Nanobody variants against ribosomal protein bS20

The target is small ribosomal subunit protein bS20 from Bacillota: MANIKSAKKRIKTIDKKTARNLRVKNHVSEAEKAFLAAVNTGDVAEAEQAFKAAEKKLMQAAAKGTYHKNTVSRTVSRLAKRLNSLKENN

The starting binder is a nanobody of 118 residues: DVQLVESGGGLVQPGGSLRLSCVASGLIFDFYHMGWVRQAPGKGLEWVSEIQDDGTAKYADSVKGRFAISRDNAKNTLYLQMNRLKPEDTAVYYCARGELRDGSIDYAGQGTQVTVSS

The site spans target helices bearing Lys25 to Leu36 and Asn70 to Arg82, plus a loop from Gly65 to His68. Binder Phe31 lies against target Arg78, Leu79 and Arg82, while binder Tyr32, His33 and Asp53 make polar contacts with target Glu32, Arg74 and Arg78, respectively. The binder's third variable loop, CDR3, meets target Lys25, Tyr67, His68 and Thr71.

All structures and outcomes here are computed predictions, not measurements. Numbering is sequential along each chain and follows no antibody scheme, and residues are the binder's unless marked as the target's. Each mutant is made from, and compared with, the best design so far, called the incumbent.

What follows from H33D/S104F, where His33 hydrogen-bonds to target Arg74 and Ser104 touches target His68? The pair is computed to be favorable and becomes the incumbent. In a shifted pose, Asp33 forms salt bridges with target Arg74 and Arg78, and Phe104 covers target Thr66, Tyr67 and His68. Charge pairing and broader packing may both help, but their contributions cannot be separated.

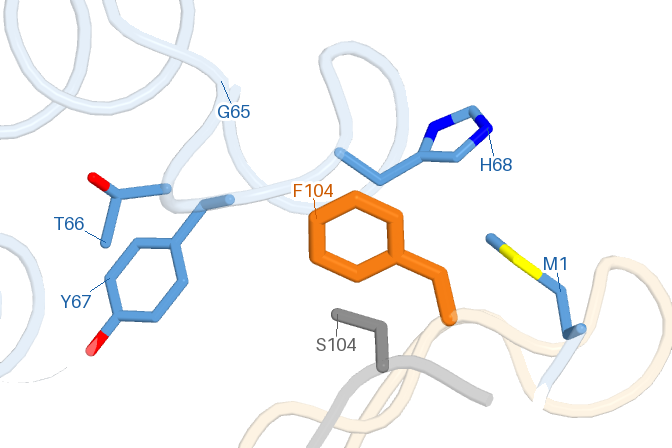
S104F beside target Thr66, Tyr67 and His68, with the old side chain gray, the new one orange and target residues blue. Only one of the repeated predictions is pictured each time, with dashes for its possible hydrogen bonds; the text follows the consensus of the predictions, so the two can differ.

Tyr32 hydrogen-bonds to target Glu32 and rests on target Thr71 and Thr75, so how does Y32Q fare? It is computed to be strongly unfavorable, and no reliable pose emerges. Glutamine can still donate a hydrogen bond, which suggests that the flat, rigid ring matters too.

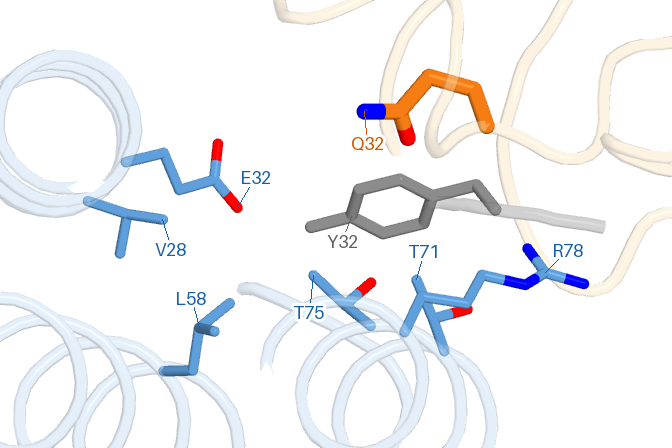
Y32Q with target Glu32, Thr71 and Thr75.

What does G103A/F104I do, given that Gly103 has no stable partner and Phe104 covers target Thr66 to His68? The computed effect is very unfavorable. The binder cannot be placed with confidence. Branched isoleucine may fit the target loop poorly, or alanine may restrict a turn in CDR3.

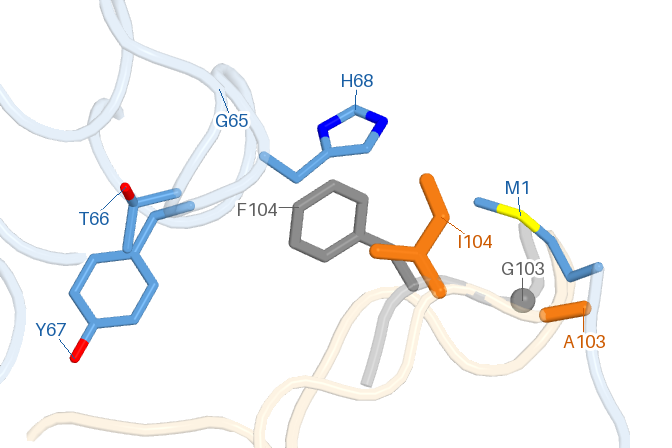
G103A/F104I overlaid on the earlier pose, near target Gly65 to His68.

How does Y32H affect the position that meets target Glu32, Thr71 and Thr75? It is computed to be about neutral, and the incumbent keeps Tyr32. His32 retains the hydrogen bond to target Glu32 and the contact with target Thr75, while a shifted pose trades contacts elsewhere. A polar aromatic ring seems to supply what glutamine lacks.

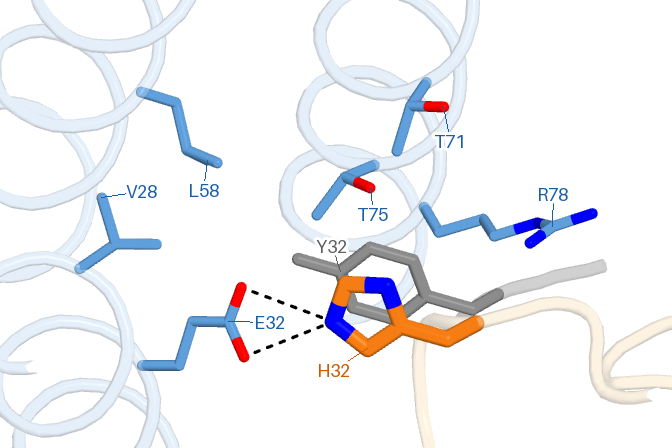
Y32H among target Glu32, Thr71 and Thr75.

Gly103 makes no lasting contact with the target, so what comes of G103T? This change is computed to be favorable and is carried forward. Thr103 just grazes target Ile14, the pose moves, and Glu99 leaves target Asn70. These contacts do not readily explain the gain.

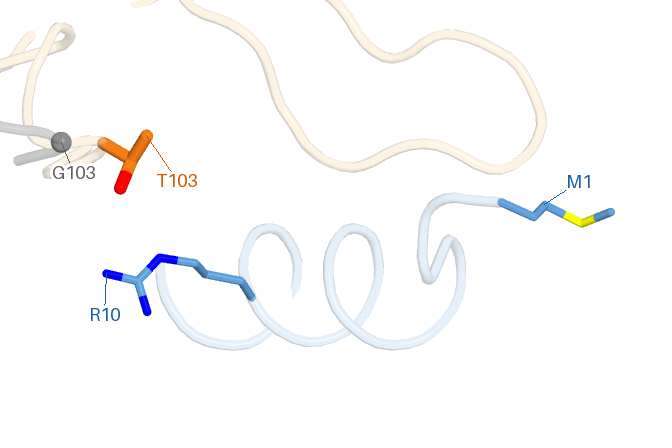
G103T near target Met1 and Arg10.

What happens with G98L, at a glycine that only brushes target Thr71? The mutant is computed to be highly unfavorable and has no dependable pose. Leucine may crowd the base of CDR3 or prevent a backbone shape that glycine allows.

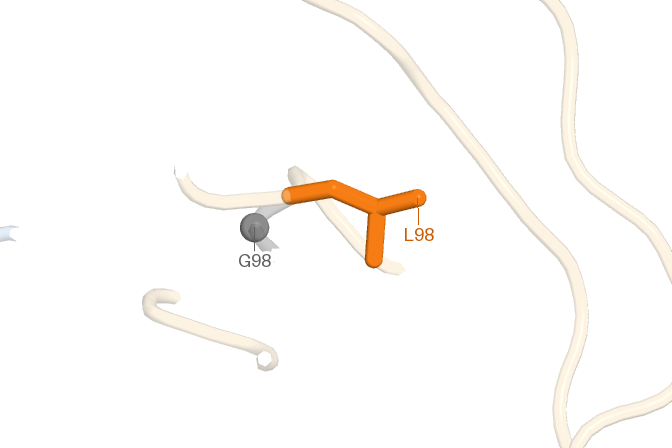
G98L on the earlier pose, with no target residue close enough to draw.

How does F104P compare with the phenylalanine lying across target Thr66, Tyr67 and His68? Proline is computed to be sharply unfavorable, leaving the binding mode uncertain. It removes the aromatic face and constrains the backbone, and either could disturb the fit.

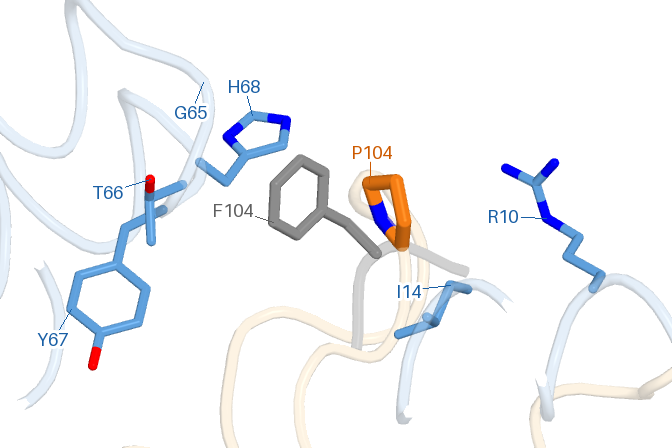
F104P superimposed on the earlier pose, beside target Gly65 to His68.

Glu99 touches target His68, hydrogen-bonds to target Thr71 and forms a salt bridge with target Arg74, while Thr103 grazes target Ile14. What is the effect of E99Q/T103Q? It is computed to be strongly unfavorable. In a shifted pose, Gln99 keeps the first two contacts but loses the salt bridge, and Gln103 has no stable partner. The lost charge is a plausible cause, although Asp53 now pairs with target Arg74 and neither change is isolated.

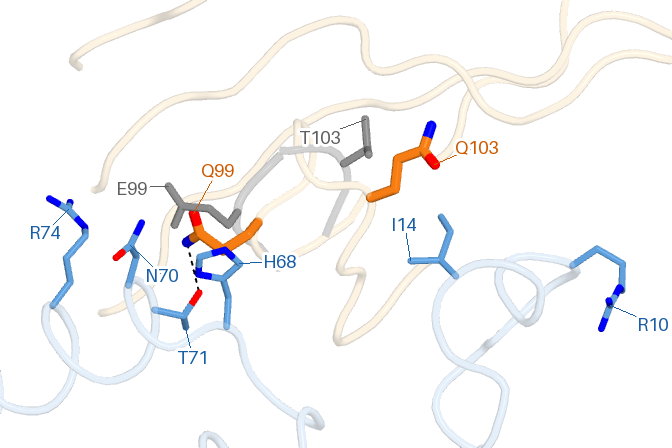
E99Q/T103Q with target Ile14, His68, Thr71 and Arg74.

Ile105 sits against target Ile14, so where does I105S lead? The computed result is very unfavorable, with no trustworthy pose. Small, polar serine probably cannot maintain this hydrophobic contact.

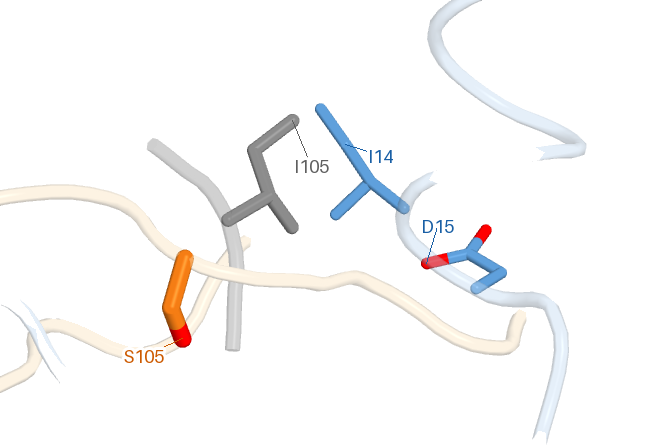
I105S on the earlier pose, near target Ile14 and Asp15.

What about D106N, where Asp106 has a backbone hydrogen bond with target Lys25 and leans on target Tyr67? It is computed to be heavily unfavorable, and the binder's placement is unresolved. Asparagine is nearly the same size but neutral, so the negative charge may matter, either near target Lys25 or within CDR3.

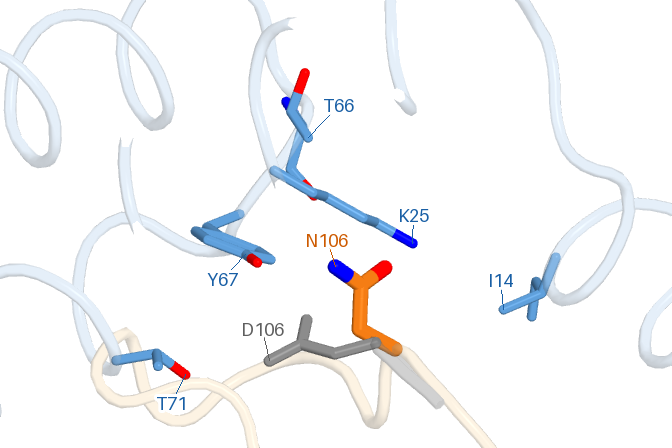
D106N overlaid on the earlier pose, with target Lys25 and Tyr67.

Phe31 contacts target Leu36, Leu79 and Arg82 and has a backbone hydrogen bond with target Arg78. How does F31W rank? It is computed to be unfavorable. Trp31 keeps these contacts and also reaches target Glu32 and Phe35, so the contacts alone do not explain the loss. The larger ring may fit less comfortably between the helices.

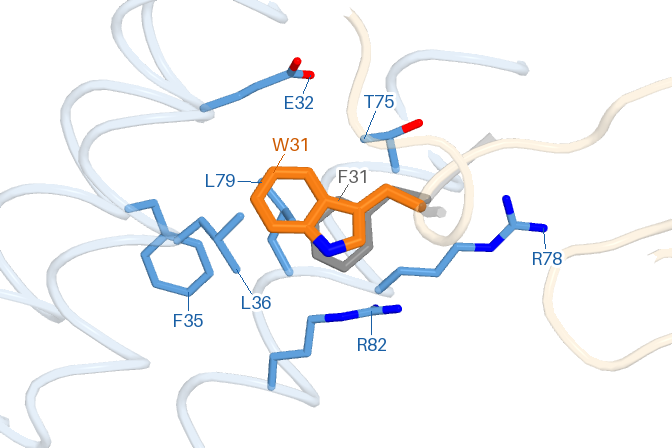
F31W among target Glu32, Phe35, Leu36, Leu79 and Arg82.

What does I105M do at the contact with target Ile14? Methionine is computed to be strongly unfavorable and yields no convincing pose. Hydrophobicity alone appears insufficient, and isoleucine's stiffer, branched shape may be needed.

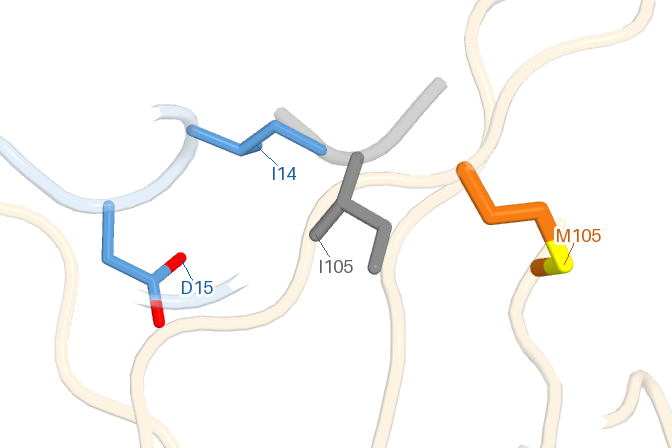
I105M placed on the earlier pose, beside target Ile14 and Asp15.

With Phe104 resting on target Thr66, Tyr67 and His68, what is the result of F104Y? The added hydroxyl is computed to be very unfavorable. Tyr104 hydrogen-bonds to the backbone of target Gly65 and stays on target Tyr67 and His68, but leaves target Thr66. The new bond may not repay the altered packing and the cost of stripping water from the hydroxyl.

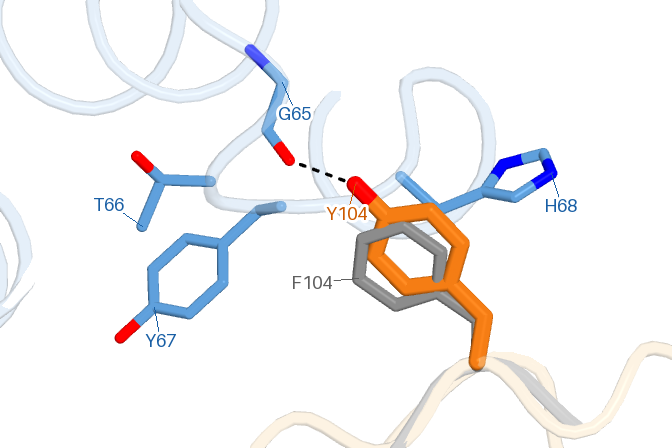
F104Y against target Gly65, Thr66, Tyr67 and His68.

How does I105Y fare in place of the isoleucine touching target Ile14? The computed outcome is highly unfavorable, with no well-defined complex. Together with serine and methionine, this points to a need for a particular nonpolar shape.

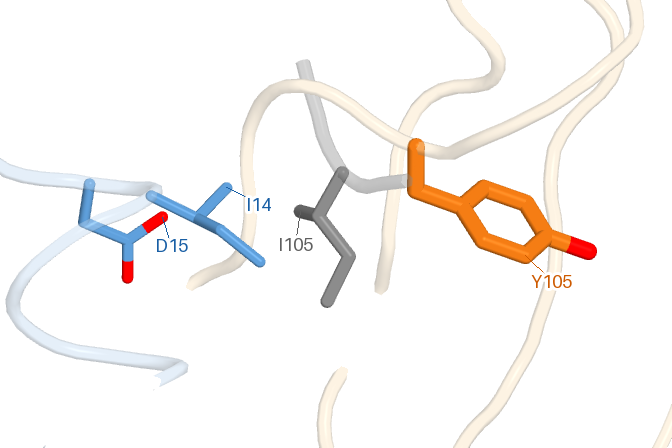
I105Y on the earlier pose, with target Ile14 and Asp15.

Ile28 touches target Glu32 and Lys33, Tyr32 meets target Glu32, Thr71 and Thr75, and Ile105 meets target Ile14. What does I28F/Y32H/I105L bring? The combination is computed to be strongly unfavorable and gives no reliable pose. Y32H alone is about neutral in an earlier incumbent, so suspicion falls on the other changes or their interplay.

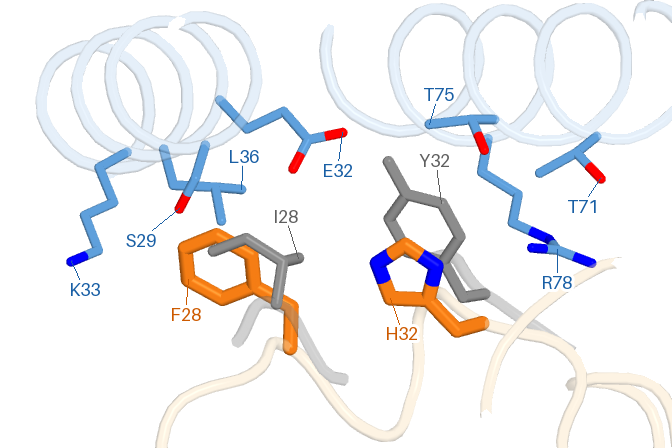
I28F/Y32H with target Glu32, Lys33, Leu36 and Thr75.

Tyr32 hydrogen-bonds to target Glu32, Glu99 pairs with target Arg74, and Phe104 covers target Thr66 to His68. What results from Y32S/E99Q/F104N? The mutant is computed to be highly unfavorable, and its pose is uncertain. It gives up two aromatic rings and a negative charge at once, and any of these losses could contribute.

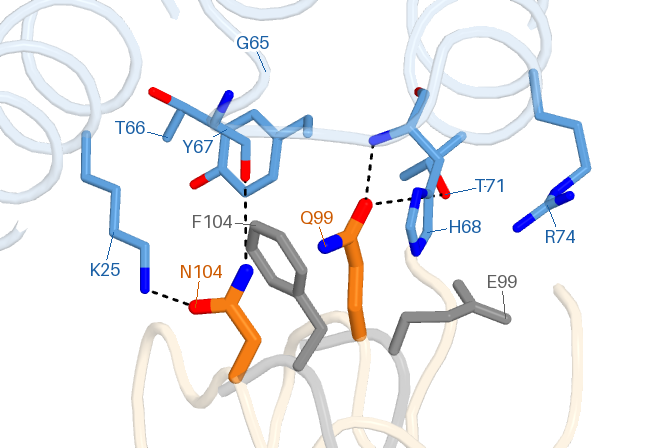
E99Q/F104N with target Thr66, Tyr67, His68, Thr71 and Arg74.

What does I28F do alone, replacing the isoleucine beside target Glu32 and Lys33? It is computed to be favorable and joins the incumbent. The pose shifts, Phe28 lies against target Glu32, Leu36 and Leu79, and Phe31 gains packing with target Arg78. Covering the target leucines probably helps. The loss with I28F/Y32H/I105L now looks more likely to stem from I105L or from the combination.

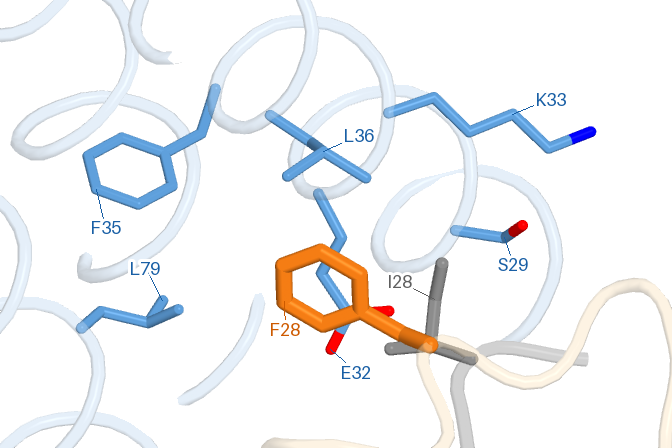
I28F near target Glu32, Lys33, Leu36 and Leu79.

Gly26 and Asp102 lightly touch target Ser29 and His68, respectively, and Phe31 engages target Arg78, Leu79 and Arg82. How does G26Y/F31V/D102H turn out? This mutant is computed to be very unfavorable. Tyr26 and His102 find no steady partners, and Val31 touches only target Arg78, without the former backbone hydrogen bond. Valine may be too short, though the other changes could share the blame.

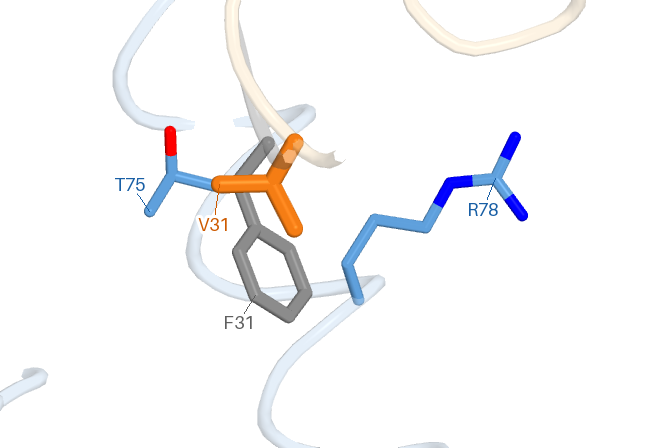
F31V by target Thr75 and Arg78, with the old binder overlaid on the new pose.

Phe28 contacts target Glu32, Leu36 and Leu79, Asp30 has no stable partner, and Phe31 engages target Arg78, Leu79 and Arg82. What comes of F28V/D30T/F31L? The set is computed to be favorable and becomes the incumbent. Val28 touches target Lys33, and Thr30 gains a backbone hydrogen bond with target Arg82. Leu31 keeps the backbone bond with target Arg78 and nestles against target Glu32, Leu36, Leu79 and Arg82. It may take over the patch that Phe28 covered, making that ring dispensable, but no single change can be credited.

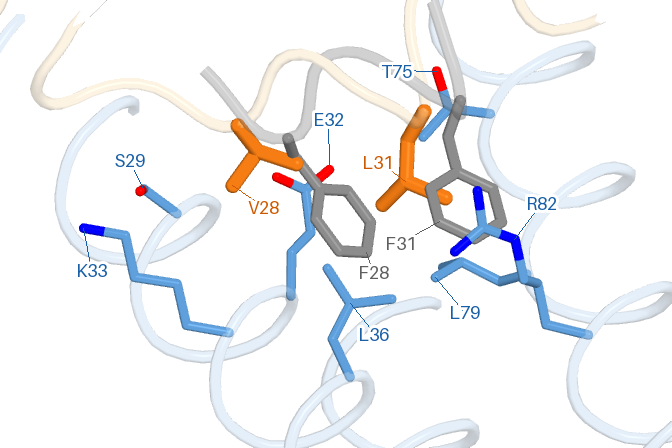
F28V/F31L with target Glu32, Lys33, Leu36, Leu79 and Arg82.

This last incumbent is the best design overall, differing from the start by I28V/D30T/F31L/H33D/G103T/S104F. It is computed to be far more favorable than the start, and its interface is predicted with confidence.

Its sequence is: DVQLVESGGGLVQPGGSLRLSCVASGLVFTLYDMGWVRQAPGKGLEWVSEIQDDGTAKYADSVKGRFAISRDNAKNTLYLQMNRLKPEDTAVYYCARGELRDTFIDYAGQGTQVTVSS

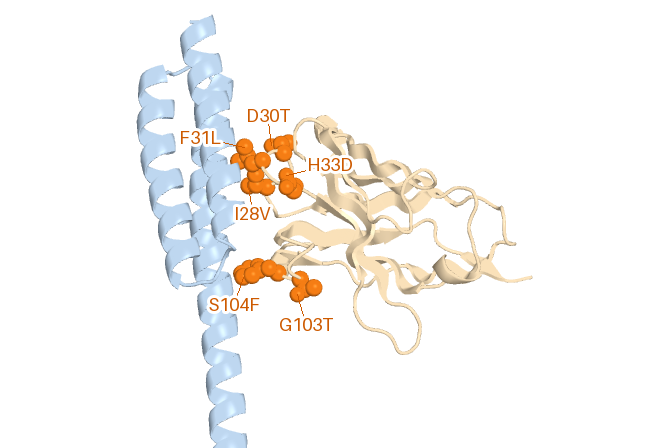
The final complex, with the target pale blue, the binder pale orange and the side chains that differ from the start as orange spheres.

For this target, the predictions favor acidic side chains facing target Arg74 and Arg78, supplied by Asp33, Asp53 and Glu99. They also favor keeping Asp106 near target Lys25 and Tyr67. Target Leu36 and Leu79 appear to call for nonpolar cover, which Leu31 provides alongside Val28 and Thr30. Position 32 does best with a ring that can hydrogen-bond to target Glu32, either tyrosine or histidine. In CDR3, the preferred residues are Phe104 across target Thr66 to His68, Ile105 against target Ile14, and threonine over glycine at position 103.

The predictions argue against neutralizing the interface acids, swapping the ring at position 32 for glutamine, or adding bulk with Trp31 or Leu98. They are especially strict about Phe104 and Ile105, where every mutant that replaces either one, even with a similar side chain, is computed to be strongly unfavorable.